Client: The target is a gamma-glutamylcyclotransferase family protein from Bradyrhizobium.

Target sequence: MRSMMHRVFVYGTLKSGLFNHRLLGGCEFFGGAVTVPTYKMIETGHKMIETGFPVILPDPEGKPLAGEIYTVDDETLARLDQLEREGSSYDRELIDVTLALAAGERLPTKAFIYVGREDRFGKAFARGPLYETVNERGELDWKVGA

Starting minibinder: MTEQERQDAREDELEDLSLLFDHFARQEAVLPEADPQSYRELRRALAILRELRRASAGDPALRRRISRLIRQTEALIRLYAARLRRQARQ

This is the structural model for those sequences.
């Protein structure tokens, strides 16, 4: 029986070197990538608490996201769904992404992404401020402690 | 600052603390080991919630929502503490 393998695009605490990345232990790094859809982003938190995390919502006037793609099996995908409380806090969606290959080559592909739910995060987005840190290509690139 | 603006600010702060609680609860449910820094930050969040409740004396509905989050946060702190104790015995 073949395992089902899925591509997941991560842009927050699941990224390499960040706290939740340990859930991707043993998963193959597929590559760095950028989303084709555009988003707005906030960083949630409290001024007296050091820990924060990013949330995105779709936004046609927003920016693409820079991030990382991993290949995961069904078991790992289920653990990611638990982490993101899929269906309650976030929705897992299949989107178009552009994979960054060696020597500057780029390859279109598809990956799952976890997008915040408006009914959970809408008030936080309305208050702002939006997270607007971008890389040299103008892609949103969330960084801890920036 | 108007009383309405003060009330709005307290509700905004409660929402931020609710989102942080959810973040820590999600981590506790999924990660194999409890994180000592998350435990310390949960305790700090509890202190902030208690102060927010004191500041909300004139708003019984808001106080009930804060008290609910306080009870949830206390329960999560107990889970973190129990897991950290087990880890320390290894």
């Amino acid at each position: 029986m073949r395992s089902m393998m899925h591509r997941v695009f991560v842009y927050g605490t699941l990224k390499s070197g960040l706290f939740n990345h340990r859930l991707l232990g043993g998963c193959e790094f597929f590559g760095g990538a950028v989303t084709v859809p555009t988003y707005k982003m906030i960083e949630t938190g409290h001024k007296m608490i050091e820990t924060g995390f990013p949330v995105i919502l779709p936004d046609p006037e927003g920016k693409p996201l820079a991030g990382e793609i991993y290949t995961v099996d069904d078991e790992t995908l289920a653990r990611l769904d638990q982490l993101e409380r899929e269906g309650s806090s976030y929705d897992r969606e299949l989107i178009d992404v552009t994979l960054a290959l060696a020597a500057g080559e780029r390859l279109p592909t598809k990956a799952f992404i976890y997008v915040g739910r408006e009914d959970r995060f809408g008030k936080a987005f309305a208050r702002g401020p939006l997270y607007e840190t971008v890389n040299e290509r103008g892609e949103l690139d969330w960084k801890v402690g920036a | 600052m108007t009383e309405q603006e003060r009330q709005d600010a307290r509700e905004d702060e409660l929402e931020d603390l609710s989102l942080l609680f959810d973040h820590f609860a999600r981590q506790e449910a999924v990660l194999p080991e409890a994180d000592p820094q998350s435990y310390r930050e949960l305790r700090r969040a509890l202190a902030i919630l208690r102060e927010l409740r004191r500041a909300s004396a004139g708003d019984p509905a808001l106080r009930r929502r804060i008290s609910r989050l306080i009870r949830q946060t206390e329960a999560l702190i107990r889970l973190y503490a129990a897991r950290l104790r087990r880890q320390a015995r290894q």

Consultant: All structures and binding outcomes here are computed predictions, not measurements.

Client: Rate the binder mutations E to N at position 13 and A to W at position 45, together: helps, hurts, or neutral?

Consultant: Hurts badly, by prediction. Originally, E13 hydrogen-bonds to target H46 and A45 grazes target I49; the variant cannot be placed reliably. Tryptophan may crowd that target loop, but this step doesn't separate the mutations.

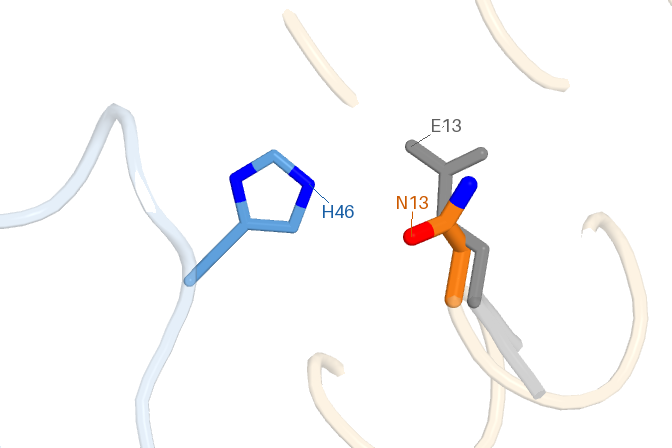
E to N at position 13 near target H46, with the old side chain gray, the new orange and target residues blue. Throughout, dashed lines are the polar contacts of just the one model drawn; the text follows the consensus of the predictions, so the two can differ.

Client: What's the binding outcome of L to M at position 19?

Consultant: No meaningful predicted shift. Leucine rests against target R120 and F121, methionine against target T44, F121 and A124. Either hydrophobic side chain apparently covers F121 adequately.

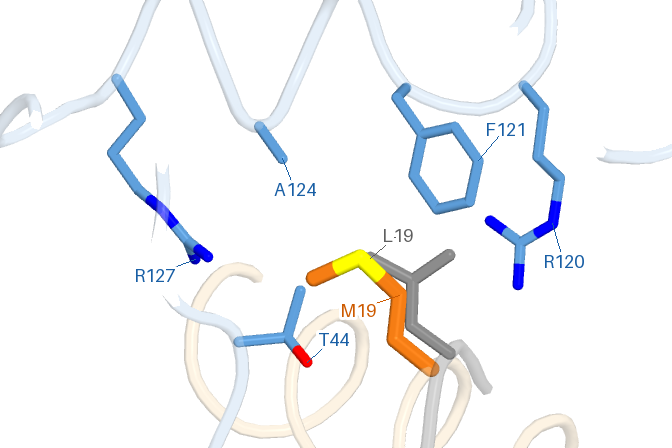
L to M at position 19, with target T44, R120, F121 and A124.

Client: Does L to K at position 20, with D to N at position 35, help or hurt?

Consultant: Neither, as modelled. Lysine keeps leucine's contact with target I49 and trades G45 and H46 for hydrogen bonds to T51, perhaps offsetting packing lost elsewhere. Both residues at binder position 35 touch target F19.

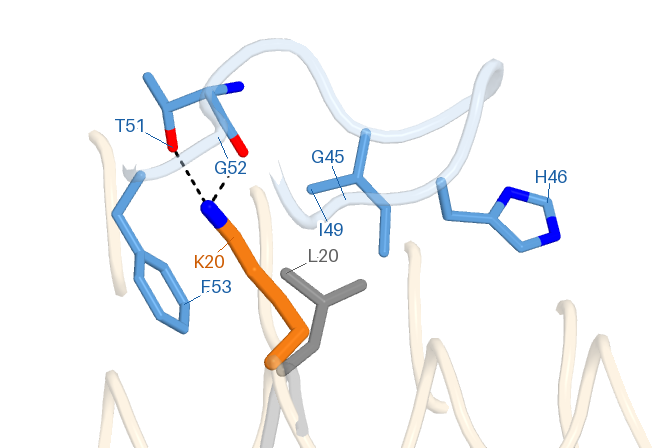
L to K at position 20, with target G45, H46, I49 and T51.

Client: Is D to W at position 22 an improvement over the working design?

Consultant: No, predicted binding falls. Aspartate forms a salt bridge with target R85, which tryptophan only brushes, and binder R26 loses its hydrogen bond to target L83. A negative charge probably suits this spot better than a bulky ring.

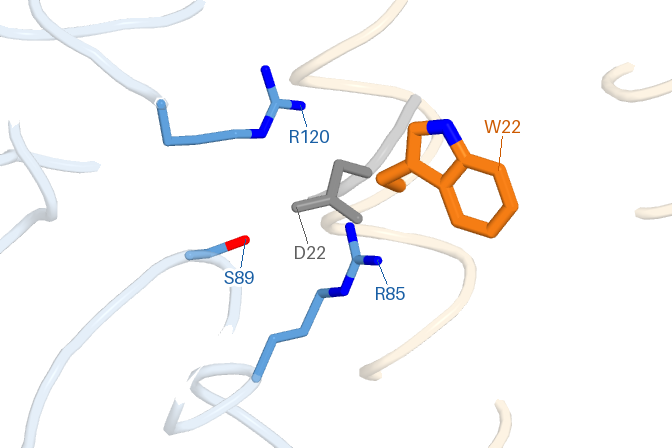
D to W at position 22, with target R85, S89 and R120.

Client: Could you help me understand how R to H at position 44 affects recognition?

Consultant: Predicted recognition is essentially the same. Histidine preserves the hydrogen bond to the backbone of target M48, while its packing moves from target I49 to M48, seemingly an even trade.

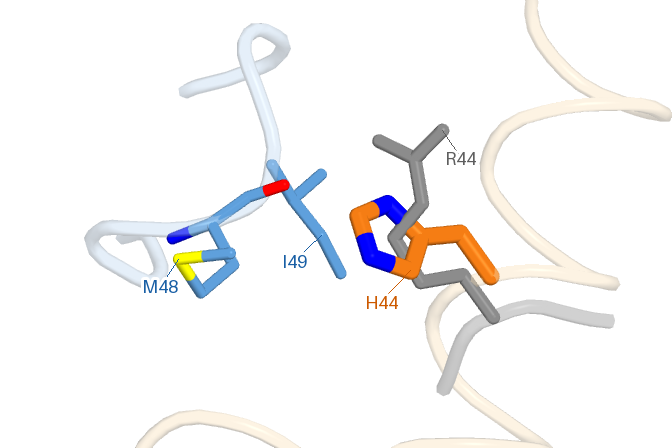
R to H at position 44, with target M48 and I49.

Client: How would you rate D to Y at position 12?

Consultant: Neutral, in the prediction. The salt bridge to target R127 goes, but tyrosine still lies against that arginine. Aromatic rings pair well with arginine, which may compensate.

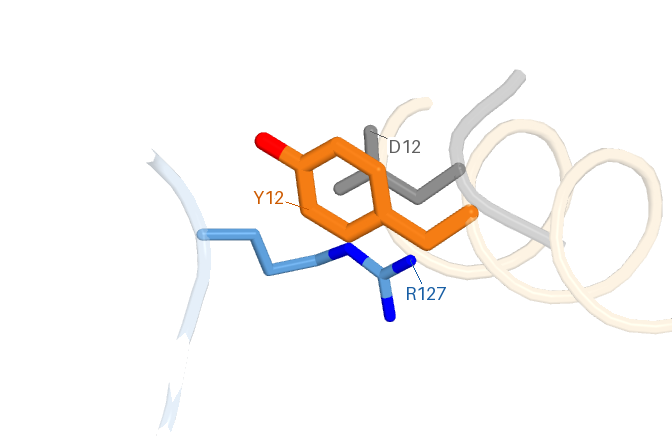
D to Y at position 12, with target R127.

Client: What comes of E to T at position 13?

Consultant: No real change is predicted. The shorter threonine scarcely reaches target H46, giving up glutamate's hydrogen bond and packing, so those contacts look dispensable.

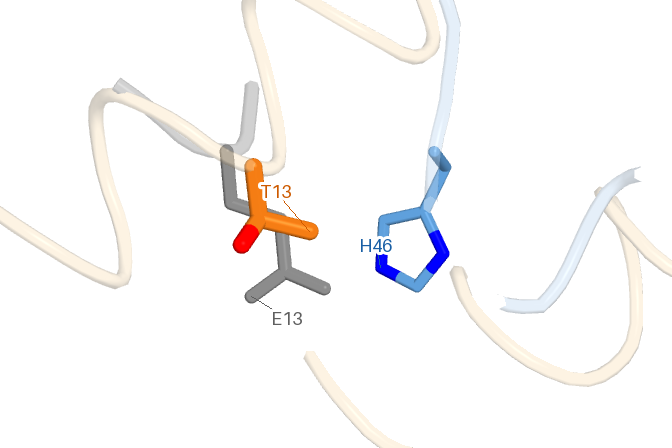
E to T at position 13, with target H46.

Client: Does L to T at position 17 help or hurt?

Consultant: It's predicted to hurt. Leucine leans on target H46, threonine hardly meets it, and binder I48 loses contact with target M48. This loop seems to need the larger hydrophobic surface.

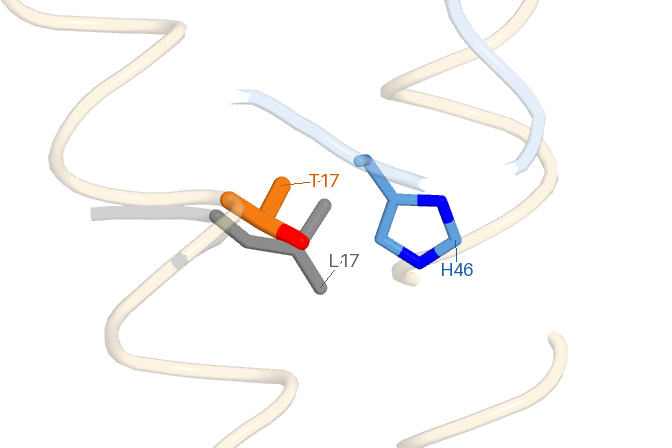
L to T at position 17, with target H46.

Client: Does R to T at position 44 improve on the working design?

Consultant: Yes, a predicted improvement, and it replaces the starting sequence as the working design. Arginine's packing on target I49 and hydrogen bond to the M48 backbone give way to glancing contacts. Those losses don't explain the gain.

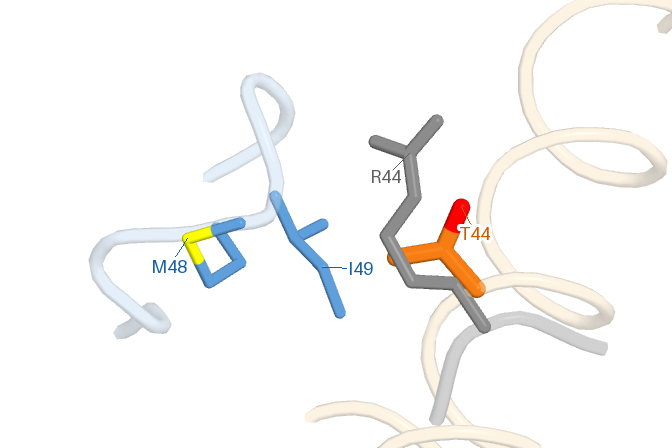
R to T at position 44, with target M48 and I49.

Client: I wonder how E to D at position 15, with R to G at position 26, affects recognition.

Consultant: Predicted recognition improves, and both mutations carry forward. Position 15 switches its salt bridge from target R120 to K123. Glycine gives up arginine's hold on target L83, E84 and R85, while binder S18 and L19 gain contacts with target R120, and binder D22 with R85. Removing a positive charge beside R85 may help, but neither mutation can be credited alone.

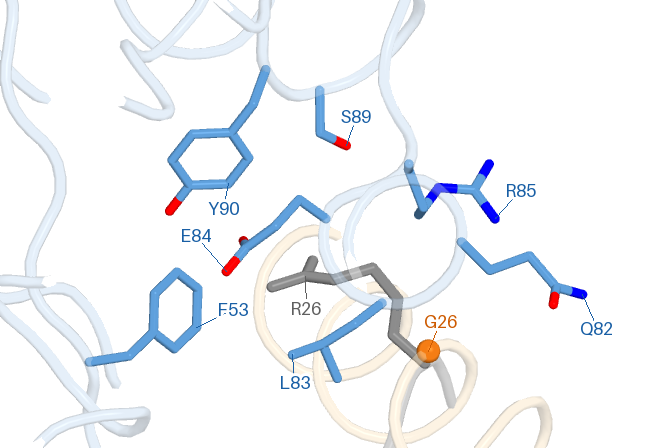
R to G at position 26, with target Q82, L83, E84 and R85.

Client: Rate I to L at position 48: helps, hurts, or neutral?

Consultant: Neutral, as computed, so I48 stays. Both isomers nestle against target H46, M48 and I49, suggesting that the exact branching matters little.

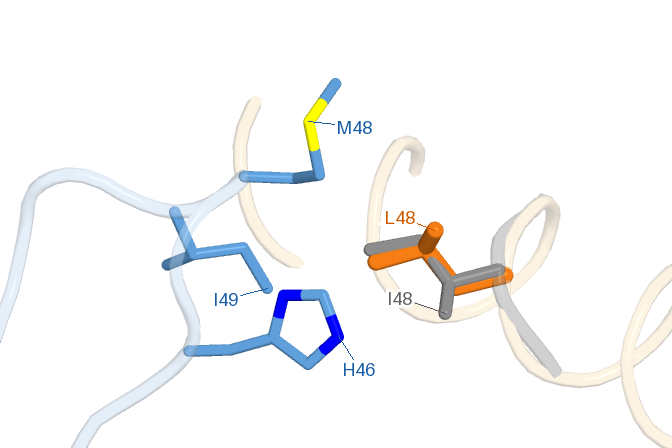
I to L at position 48, with target H46, M48 and I49.

Client: What's the binding outcome of L to F at position 20?

Consultant: A large predicted reduction. Leucine fits against target G45, H46 and I49, whereas phenylalanine yields no dependable bound structure. Since flexible lysine is tolerated in an earlier pair, the rigid ring may be too wide.

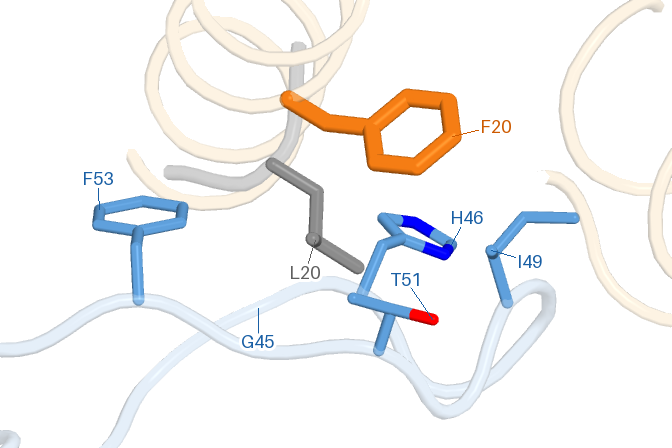
L to F at position 20, with target G45, H46, I49 and F53.

Client: Does V to Q at position 30, with D to W at position 35, help or hurt?

Consultant: Hurts, by prediction. Glutamine keeps valine's contacts with target L23 and R79 but exchanges packing on Q82 and L83 for a hydrogen bond to Q82. Binder positions 35 and 31 both lose target F19. Reduced hydrophobic contact may outweigh gains elsewhere, and either mutation could be responsible.

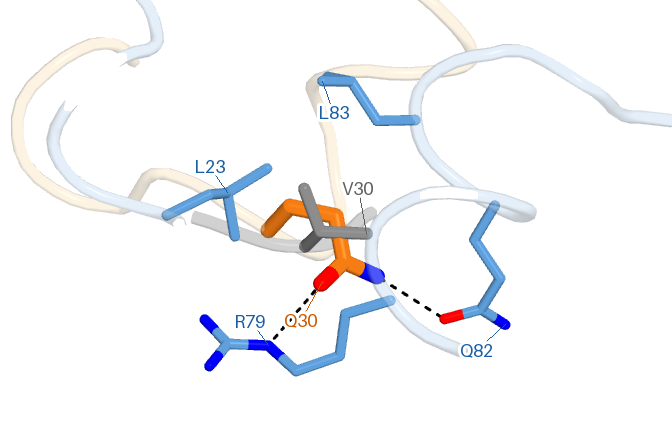
V to Q at position 30, with target L23, R79, Q82 and L83.

Client: Is Q to N at position 27 an improvement over the working design?

Consultant: No, it's a major predicted setback. Glutamine touches target F19 and hydrogen-bonds to N20. Asparagine touches F19 and L83 but, one carbon shorter, apparently cannot make that bond. Binder S18, V30 and L31 also lose contacts, despite new salt bridges elsewhere.

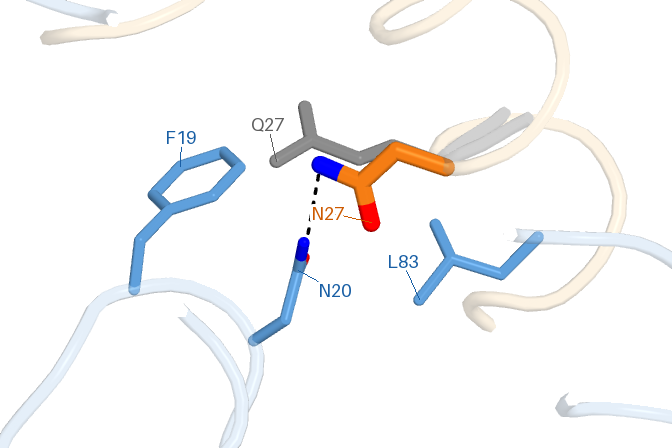
Q to N at position 27, with target F19, N20 and L83.

Client: How does recognition respond to F to M at position 24 plus Q to F at position 27?

Consultant: It's expected to suffer. Position 24 lets go of target T51, and F27 touches target N20 but cannot hydrogen-bond to it and misses F19. That fits a preference for glutamine, though this step doesn't isolate it.

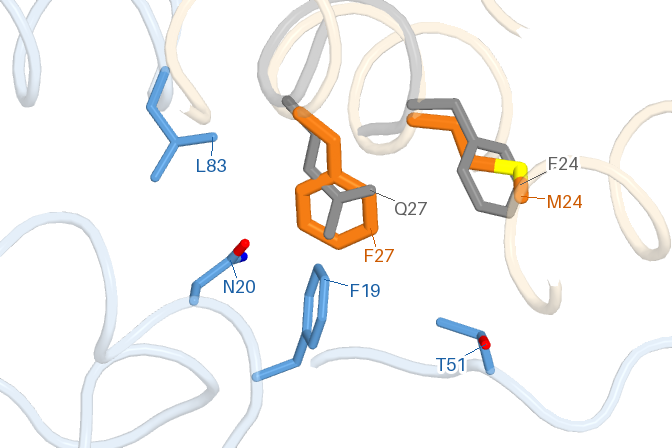
Q to F at position 27 and F to M at position 24, with target F19, N20 and T51.

Client: How would you rate E to S at position 41?

Consultant: It helps in the prediction and joins the working design. Glutamate hydrogen-bonds to the target's loop at E50 and T51, but puts its negative charge near E50's. Serine keeps a hydrogen bond to T51, plausibly without that repulsion. Binder L20 also shifts from target H46 and I49 to F53.

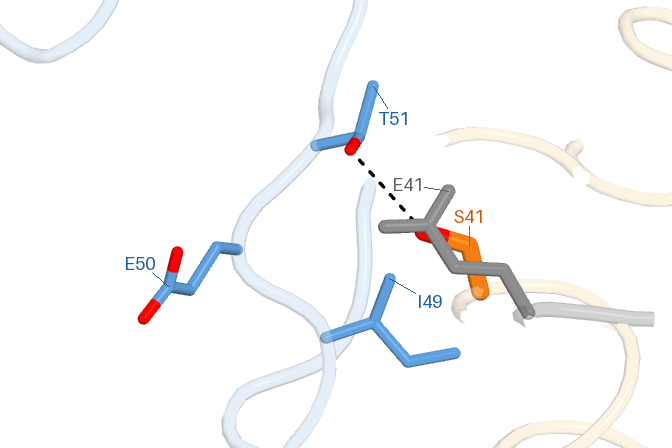
E to S at position 41, with target I49, E50 and T51.

Client: What's the outcome of P to I at position 36?

Consultant: A reduction in predicted binding. Neither residue consistently touches the target, yet binder L31 loses target F19 and N20, and binder H23 loses target T13. Proline may shape the start of the second helix, positioning the preceding loop.

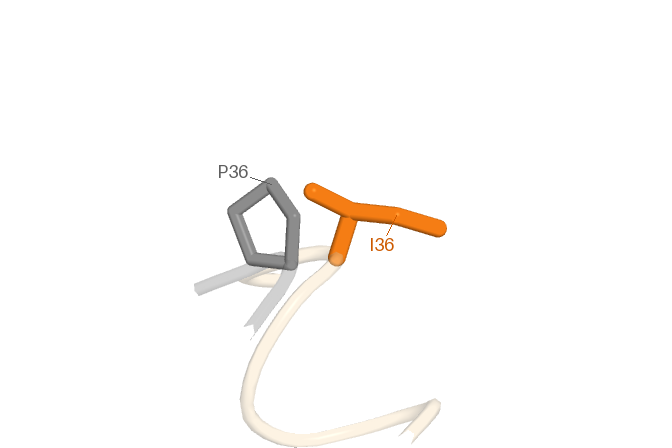
P to I at position 36, with no target residue near enough to draw.

Client: Which design comes out best overall?

Consultant: The one combining E to D at position 15, R to G at position 26, E to S at position 41 and R to T at position 44. It is predicted to bind far better than the start.

Its sequence: MTEQERQDAREDELDDLSLLFDHFAGQEAVLPEADPQSYRSLRTALAILRELRRASAGDPALRRRISRLIRQTEALIRLYAARLRRQARQ

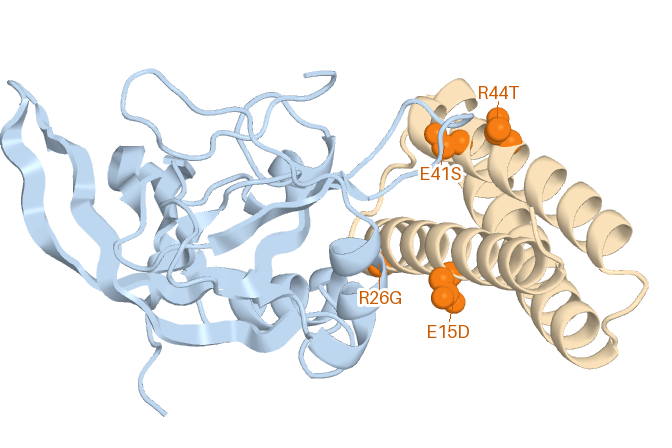
The final complex, with the target pale blue, the binder pale orange and side chains differing from the start as orange spheres.

Client: What does this target want from a binder?

Consultant: The predictions favor an interface carried largely by the binder's first helix and the loop after it. They prefer glutamine at position 27, long enough to hydrogen-bond to target N20, and aspartate at 22, facing target R85 and R120.

They also favor moderately sized hydrophobic side chains: leucine at 17, leucine or methionine at 19 against target F121, and leucine at 20 against target G45 and F53. Binder V30 and L31 cover the patch around target F19, L23 and L83. On the second helix, they favor proline at 36, a small neutral hydrogen-bonding residue at 41, threonine at 44, and isoleucine or leucine at 48.

They argue against bulky rings at 20 and 22, shortening 17 or 27, and probably like charges beside target E50 and R85. Tryptophan at 35 or 45 and glutamine at 30 are also suspect, though that evidence comes only from paired mutations.